# Designing a minibinder against a DsbA family protein

The target is a DsbA family protein from the Terrabacteria group.

Target sequence: MADETQKIDVYFDYACPWAWGGQVWLHQVKEQLGDKLQITWRYFPLEQVNAKDPEFKLWEQPNDGTNSSLRSYQAAHAAKKQGDDAFDKFHAALFRKRHDDGRNLGKQDVLEATATEAGLDLETFRKDLASDEVFATVKEDFTTGKGNLGVFGTPTIVFDNDQGAYLKVNFRNLPKDPVKFWDEFVAIVRDRPEAIEIKRPQKG

Starting minibinder: MKEYIKIVAEGMKGNISIEYVDFLAFELEDGGFTAKEAKELVDSSAKDNKEEHKDDPDDNAQQFAHLLSKQIREQVERNAK

All structures and binding effects described here come from computation rather than measurement.

## Helix 2 and helix 4 of the binder

What happens when helix 2 takes E19D and F23W together?

Prediction: The pair is expected to weaken binding, so the starting design remains the baseline for comparison. The shorter Asp19 still touches target Leu46 but loses Glu19's packing on Cys16 and hydrogen bond to Asn50. Trp23 meets the same target residues as Phe23: Pro17, Trp18 and Phe171. The visible loss is at 19, though either change could contribute.

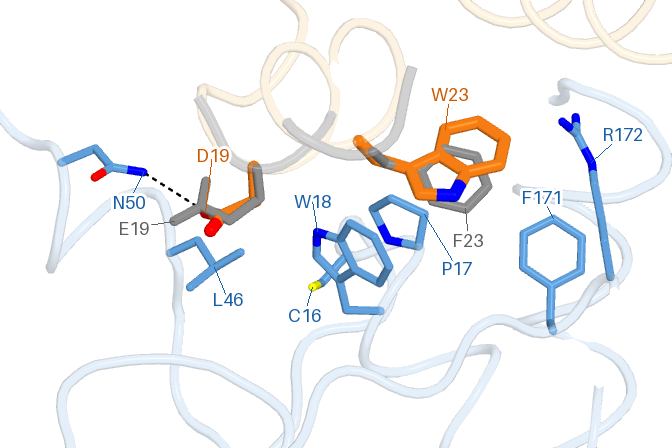
E19D and F23W near target Cys16, Trp18, Leu46 and Asn50, with old side chains gray, new ones orange and target residues blue. Dashes in these pictures mark polar contacts in a single prediction; the text follows the consensus of the predictions, so the two can differ.

How does the binder fare with E29S in helix 2 and R73I in helix 4?

Prediction: Binding is predicted to weaken sharply, and no reliable bound structure emerges. In the baseline, Glu29 forms a salt bridge with target Lys203, while Arg73 only grazes target Trp20 and Phe171. Serine cannot supply that charge pairing, which may be part of the cost.

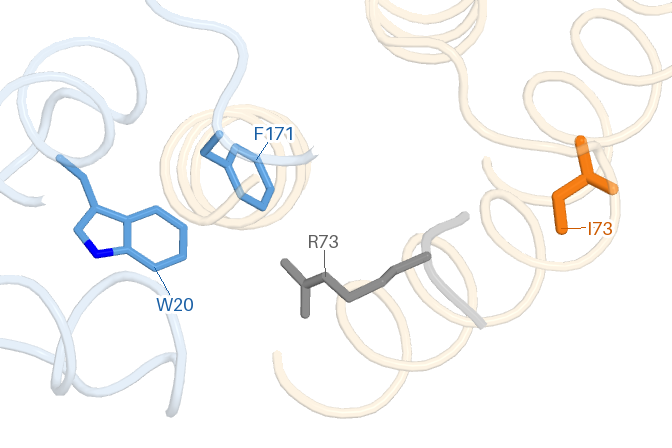
R73I near target Trp20 and Phe171, with the variant laid onto the earlier design's pose.

What does H66Y do in helix 4?

Prediction: Modelled binding stays about the same, and the baseline stands. His66 rests against target Asp101 and Gly102, and the larger Tyr66 also reaches Asp100. Extra contact does not necessarily help.

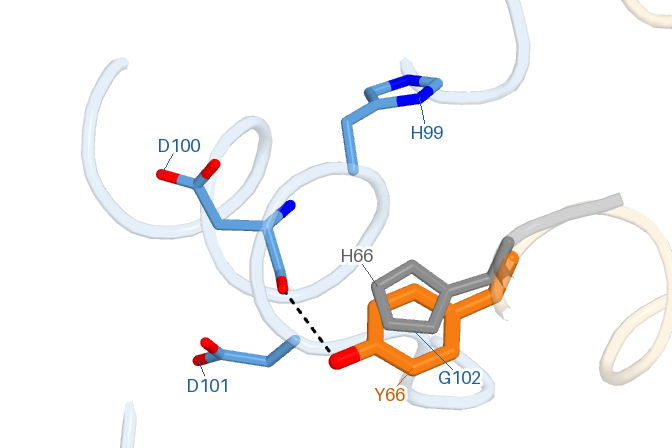
H66Y beside target His99, Asp100, Asp101 and Gly102.

## Along helix 2

What follows from F26I in helix 2 with V76R in helix 4?

Prediction: This variant is predicted to weaken binding and is set aside. Phe26 lies against target Trp18 and Asn170, whereas Ile26 reaches only Trp18. Neither residue at 76 makes lasting contact. Binder Glu27 gains a hydrogen bond to target Asn170, while binder Tyr20 loses its bond to target His99. A flat ring may cover this surface better than a branched chain, but F26I is not tested alone.

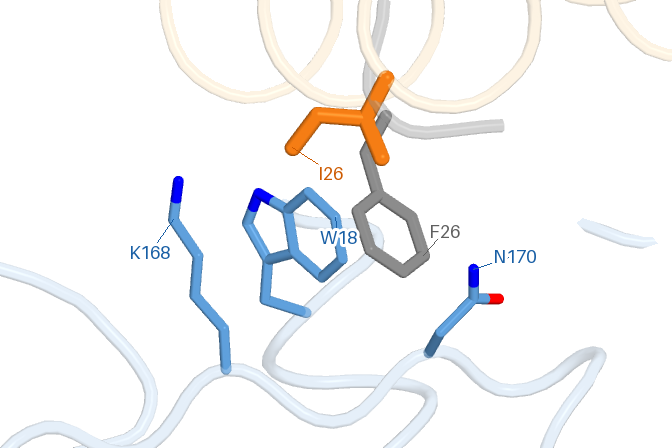
F26I near target Trp18, Lys168 and Asn170.

What is the effect of Y20Q?

Prediction: Little changes in computed binding, so Tyr20 stays. The tyrosine packs on target Pro17 and His99 and hydrogen-bonds to the latter; Gln20 merely brushes Ala15, Pro17 and Arg98. Meanwhile, binder Asp22 gains packing on target Trp18, and binder Gln62 a hydrogen bond to target Arg98. These gains may offset the missing ring.

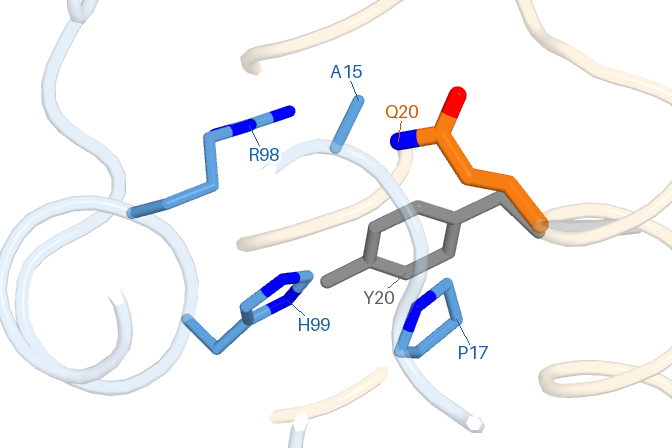
Y20Q among target Ala15, Pro17, Arg98 and His99.

Suppose two glutamates are replaced, through E19Q and E27A?

Prediction: Binding is expected to hold about level, and the baseline is kept. Gln19 preserves the packing on target Cys16 and Leu46 and the hydrogen bond to Asn50. Ala27 gives up Glu27's packing and salt bridge with target Arg172. This suggests that length and hydrogen bonding matter more than charge at 19, and that the bridge from 27 is dispensable.

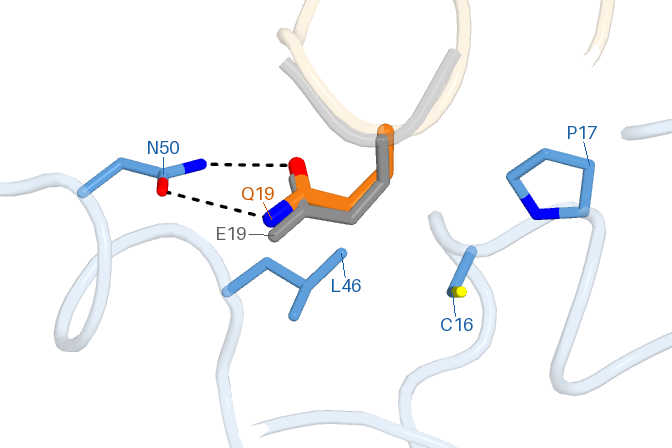
E19Q beside target Cys16, Leu46 and Asn50.

What if the same positions take E19Y and E27P?

Prediction: Weaker binding is predicted, and neither change is kept. Tyr19 touches target Leu46 and makes a backbone hydrogen bond with Trp18, but loses Cys16 and Asn50. Pro27 still packs on target Arg172, with a backbone hydrogen bond replacing the salt bridge. Binder Phe26 also loses its packing on target Trp18, and binder Asp59 its hydrogen bond to target Asn104. A bulky ring and a helix-straining proline could each disturb the fit.

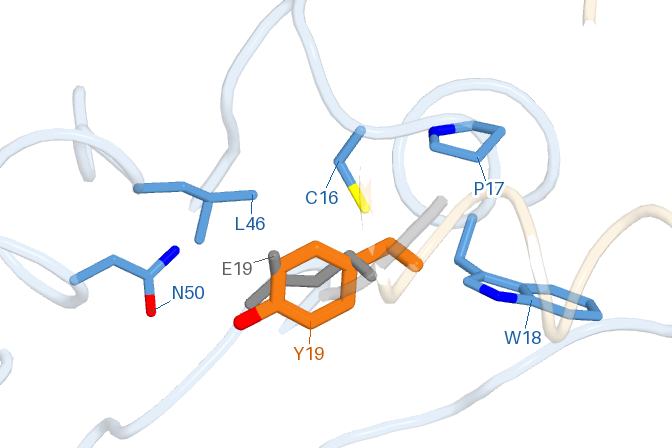
E19Y near target Cys16, Trp18, Leu46 and Asn50.

How does the interface respond to E19F with D22Y?

Prediction: The pair is predicted to weaken binding greatly, leaving the binder's placement uncertain. Phenylalanine cannot make Glu19's hydrogen bond to target Asn50. Asp22 normally hydrogen-bonds to target Trp18 and forms a salt bridge with Lys168, and tyrosine lacks the charge for that bridge. Two large rings may be a poor match for these polar partners.

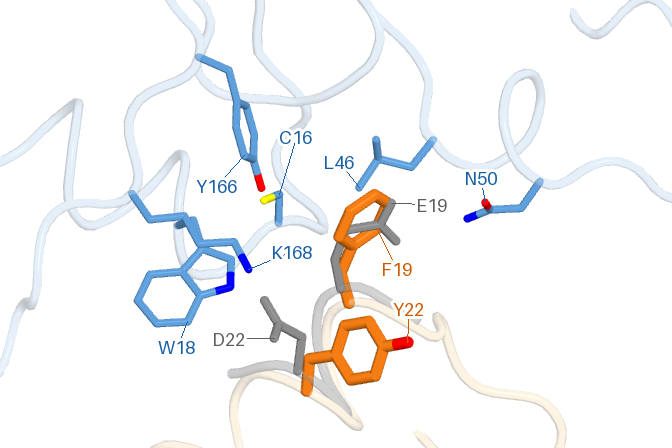
E19F and D22Y near target Trp18, Leu46, Asn50 and Lys168.

What comes of E19M and Y20F?

Prediction: Computed binding falls steeply, with no trustworthy complex to inspect. The changes remove the polar groups that bond to target Asn50 and His99, respectively. Since Y20Q gives up the His99 bond at little predicted cost, suspicion falls more on Met19, although the pair does not separate them.

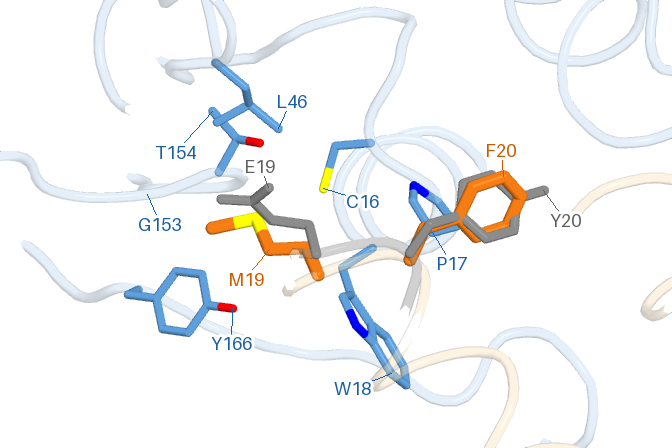
E19M and Y20F near target Cys16, Pro17, Trp18 and Leu46.

What happens with isoleucine at two positions, F23I and F26I?

Prediction: A large loss of binding is expected, and the model finds no convincing pose. In the baseline, both rings press on target Trp18, with Phe23 also covering Pro17 and Phe171, and Phe26 covering Asn170. Isoleucine is hydrophobic too, but probably lacks the breadth and reach to replace them.

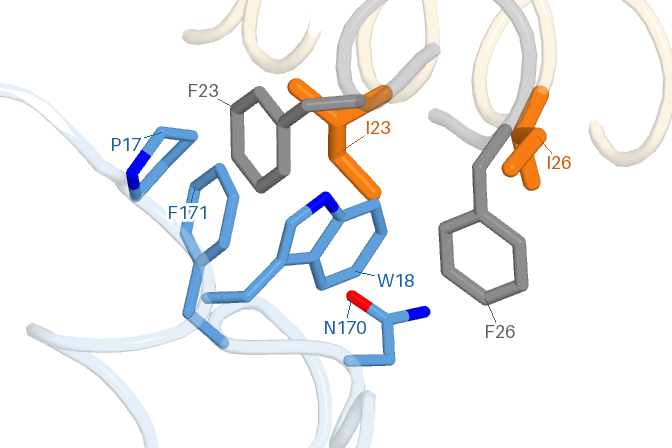
F23I and F26I near target Pro17, Trp18, Asn170 and Phe171.

## Around target Pro17 and Arg172

What does R73Q do by itself in helix 4?

Prediction: Binding is predicted to be essentially unchanged, so Arg73 stays. Gln73 packs on target Arg172 in place of the arginine's faint contacts with Trp20 and Phe171, and binder Tyr20 loses its hydrogen bond to target His99. A positive charge at 73 appears unnecessary.

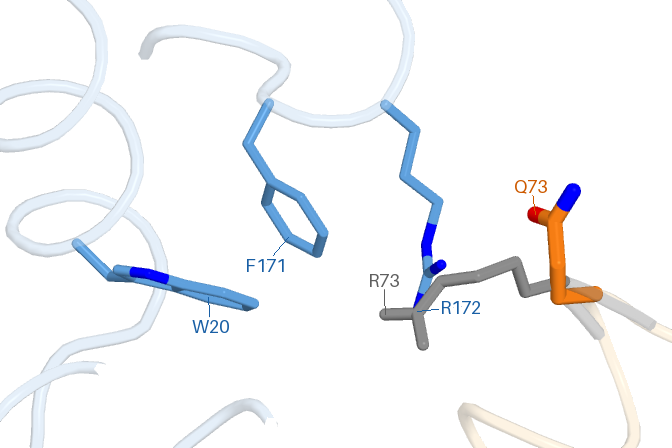
R73Q near target Trp20, Phe171 and Arg172.

What if two acids in helix 2 exchange lengths, through E19D and D30E?

Prediction: The exchange is predicted to weaken binding and is dropped. Asp19 keeps target Cys16 and Leu46 and gains a hydrogen bond to Tyr166 and a backbone one with Trp18, but again misses Asn50. Glu30 loses Asp30's hydrogen bond to target Asn170, and binder Tyr20 loses its bond to target His99. Preserving charge does not preserve geometry.

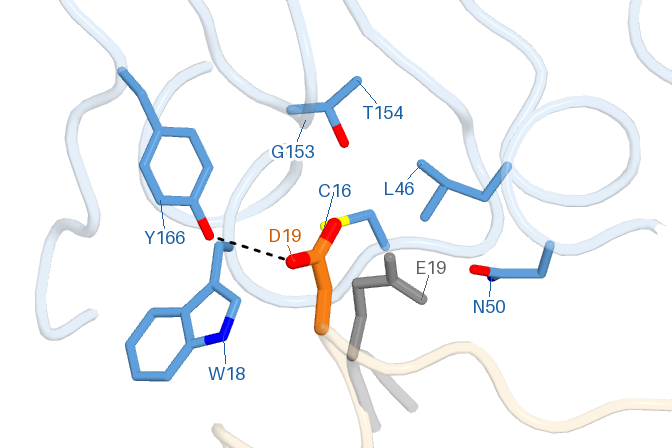
E19D near target Cys16, Trp18, Leu46, Asn50 and Tyr166.

How do Y20M and D30W compare with the baseline?

Prediction: They leave expected binding much as it was and are not adopted. Met20 retains target Pro17 but not His99, while Trp30 trades the hydrogen bond to target Asn170 for packing on Asn173. Both positions seem adaptable, though a gain at one could mask a loss at the other.

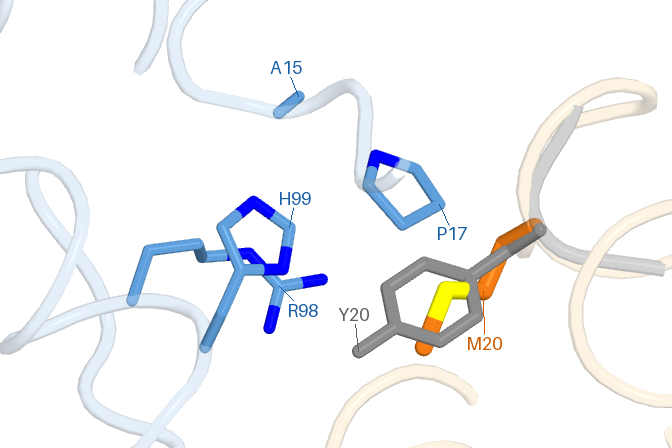
Y20M beside target Pro17, Arg98 and His99.

What about Y20K together with F23L?

Prediction: Much weaker binding is predicted, and no dependable pose is found. Leucine removes the ring that sits against target Pro17, Trp18 and Phe171. Lysine replaces Tyr20's contacts with a positive charge near target Arg98, which may repel it. Either could be responsible.

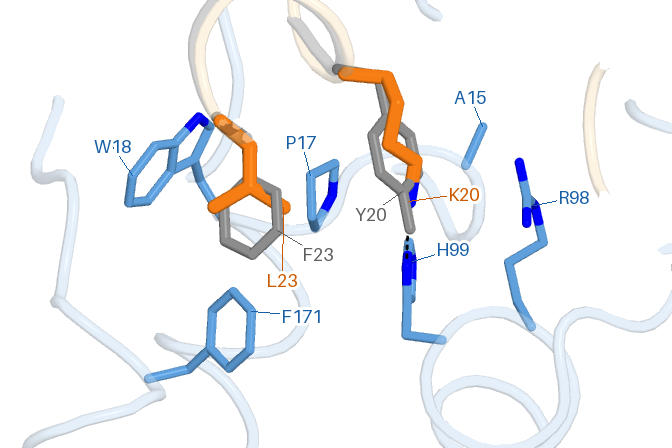
Y20K and F23L near target Pro17, Trp18, Arg98 and Phe171.

## The target surface from Arg98 to Asn104

What happens when helix 4 takes Q62M and H66V?

Prediction: Together they are predicted to strengthen binding greatly, and this variant becomes the baseline. Gln62 only skims target Arg98, but Met62 packs on both Arg98 and His99. Val66 sits against target His99 and Gly102, where His66 met Asp101 and Gly102. Binder Asp30 also gains a hydrogen bond to target Asn173, and binder Asp56 a salt bridge with target Lys107. Nonpolar side chains plausibly fit well against the arginine's carbon chain and the histidine's ring, but the credit belongs to the pair.

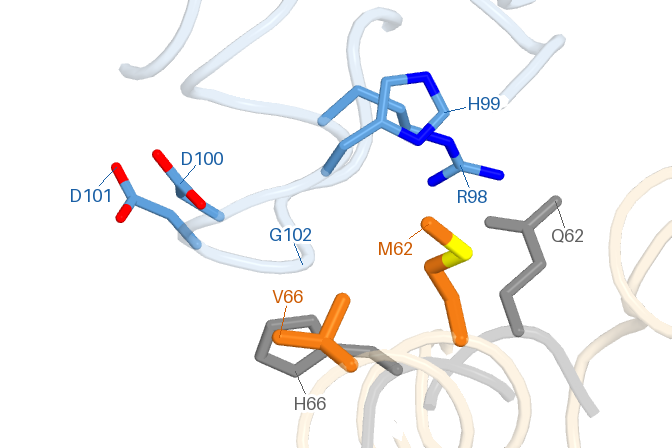
Q62M and H66V near target Arg98, His99, Asp101 and Gly102.

On this baseline, what do E40A in helix 3 and Q63D in helix 4 do?

Prediction: They are expected to weaken binding, so neither is carried forward. Position 40 has no persistent target contact either way, and position 63 only grazes target Gly102 before and after. Binder Asp30 loses its hydrogen bond to target Asn173, but the local contacts do not explain the result.

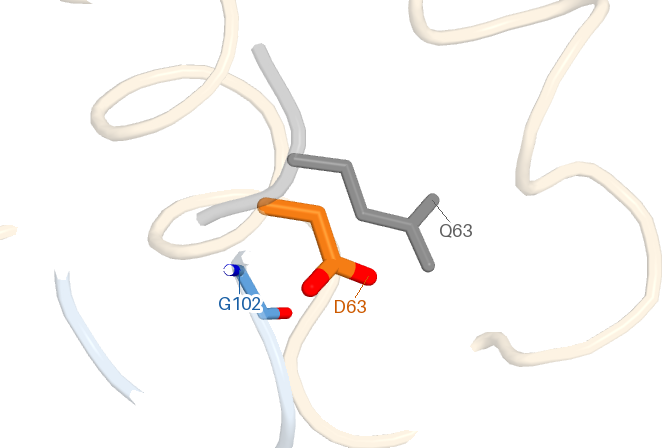
Q63D beside target Gly102.

Back in helix 2, what does Y20D do?

Prediction: This change is predicted to strengthen binding and joins the baseline. Asp20 gives up the tyrosine's contacts with target Pro17 and His99 and forms a salt bridge with Arg98. Elsewhere, binder Ile18 packs on target Asn50, Met62 reaches target Arg103, and Lys70 hydrogen-bonds to the backbone of target Asp100. Charge pairing is a likely reason, since neutral glutamine and methionine brought no predicted gain, although those were tried before helix 4 changed.

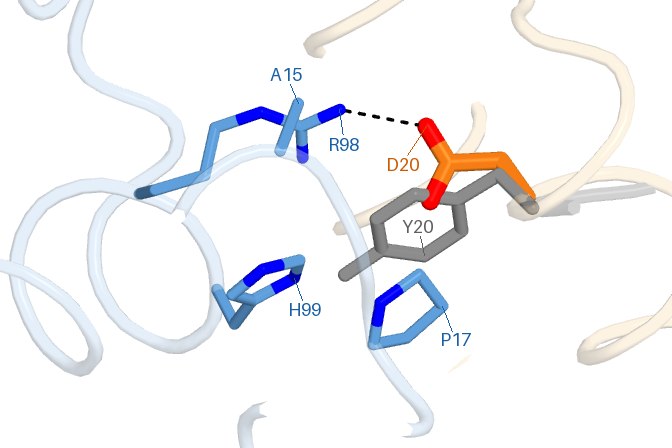
Y20D among target Ala15, Pro17, Arg98 and His99.

What follows when helix 4 takes N60D and M62E?

Prediction: Binding is predicted to weaken severely, and the baseline is retained. Glu62 packs on target Arg98 and forms a salt bridge with it, but loses Met62's packing on Gly102 and Arg103. Position 60 makes no steady contact in either form. Binder Asp59 loses its hold on target Asn104, while binder Arg73 gains a salt bridge with target Asp100. The new bridges apparently cannot repay the lost contacts, and two more acids near Asp59 may unsettle this part of the binder.

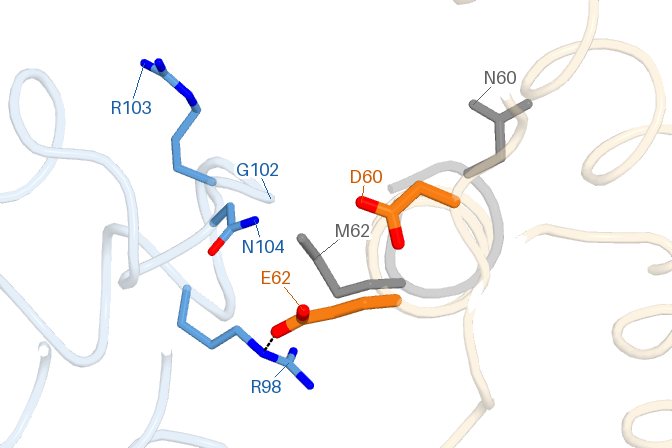
N60D and M62E near target Arg98, Gly102, Arg103 and Asn104.

## The whole interface

The best design carries Y20D, Q62M and H66V. It is predicted to bind far more strongly than the starting design, with a confidently modelled interface.

Final sequence: MKEYIKIVAEGMKGNISIEDVDFLAFELEDGGFTAKEAKELVDSSAKDNKEEHKDDPDDNAMQFAVLLSKQIREQVERNAK

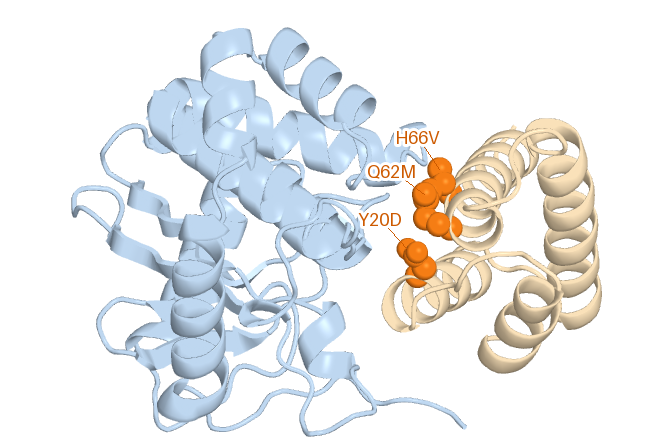
The final complex, with the target pale blue, the binder pale orange and side chains that differ from the start as orange spheres.

The predictions favor a helix 2 that keeps Phe23 and Phe26 against the patch around target Trp18. Position 19 suits glutamate or glutamine, long and polar enough to bond with target Asn50 while packing on Cys16 and Leu46. Asp22 pairs with target Lys168, and Asp20 with target Arg98. On helix 4, the favored combination is nonpolar Met62 and Val66 against the target stretch from Arg98 to Arg103, with the binder's loop residue Asp59 holding target Asn104. Positions 27, 30 and 73 accept some substitutions.

The predictions disfavor short, aromatic or nonpolar residues at 19, aliphatic replacements for the two phenylalanines, tyrosine at 22, serine at 29, lysine at 20, and added acids at 60, 62 or 63. These warnings all come from paired changes, so each is less certain for a single position.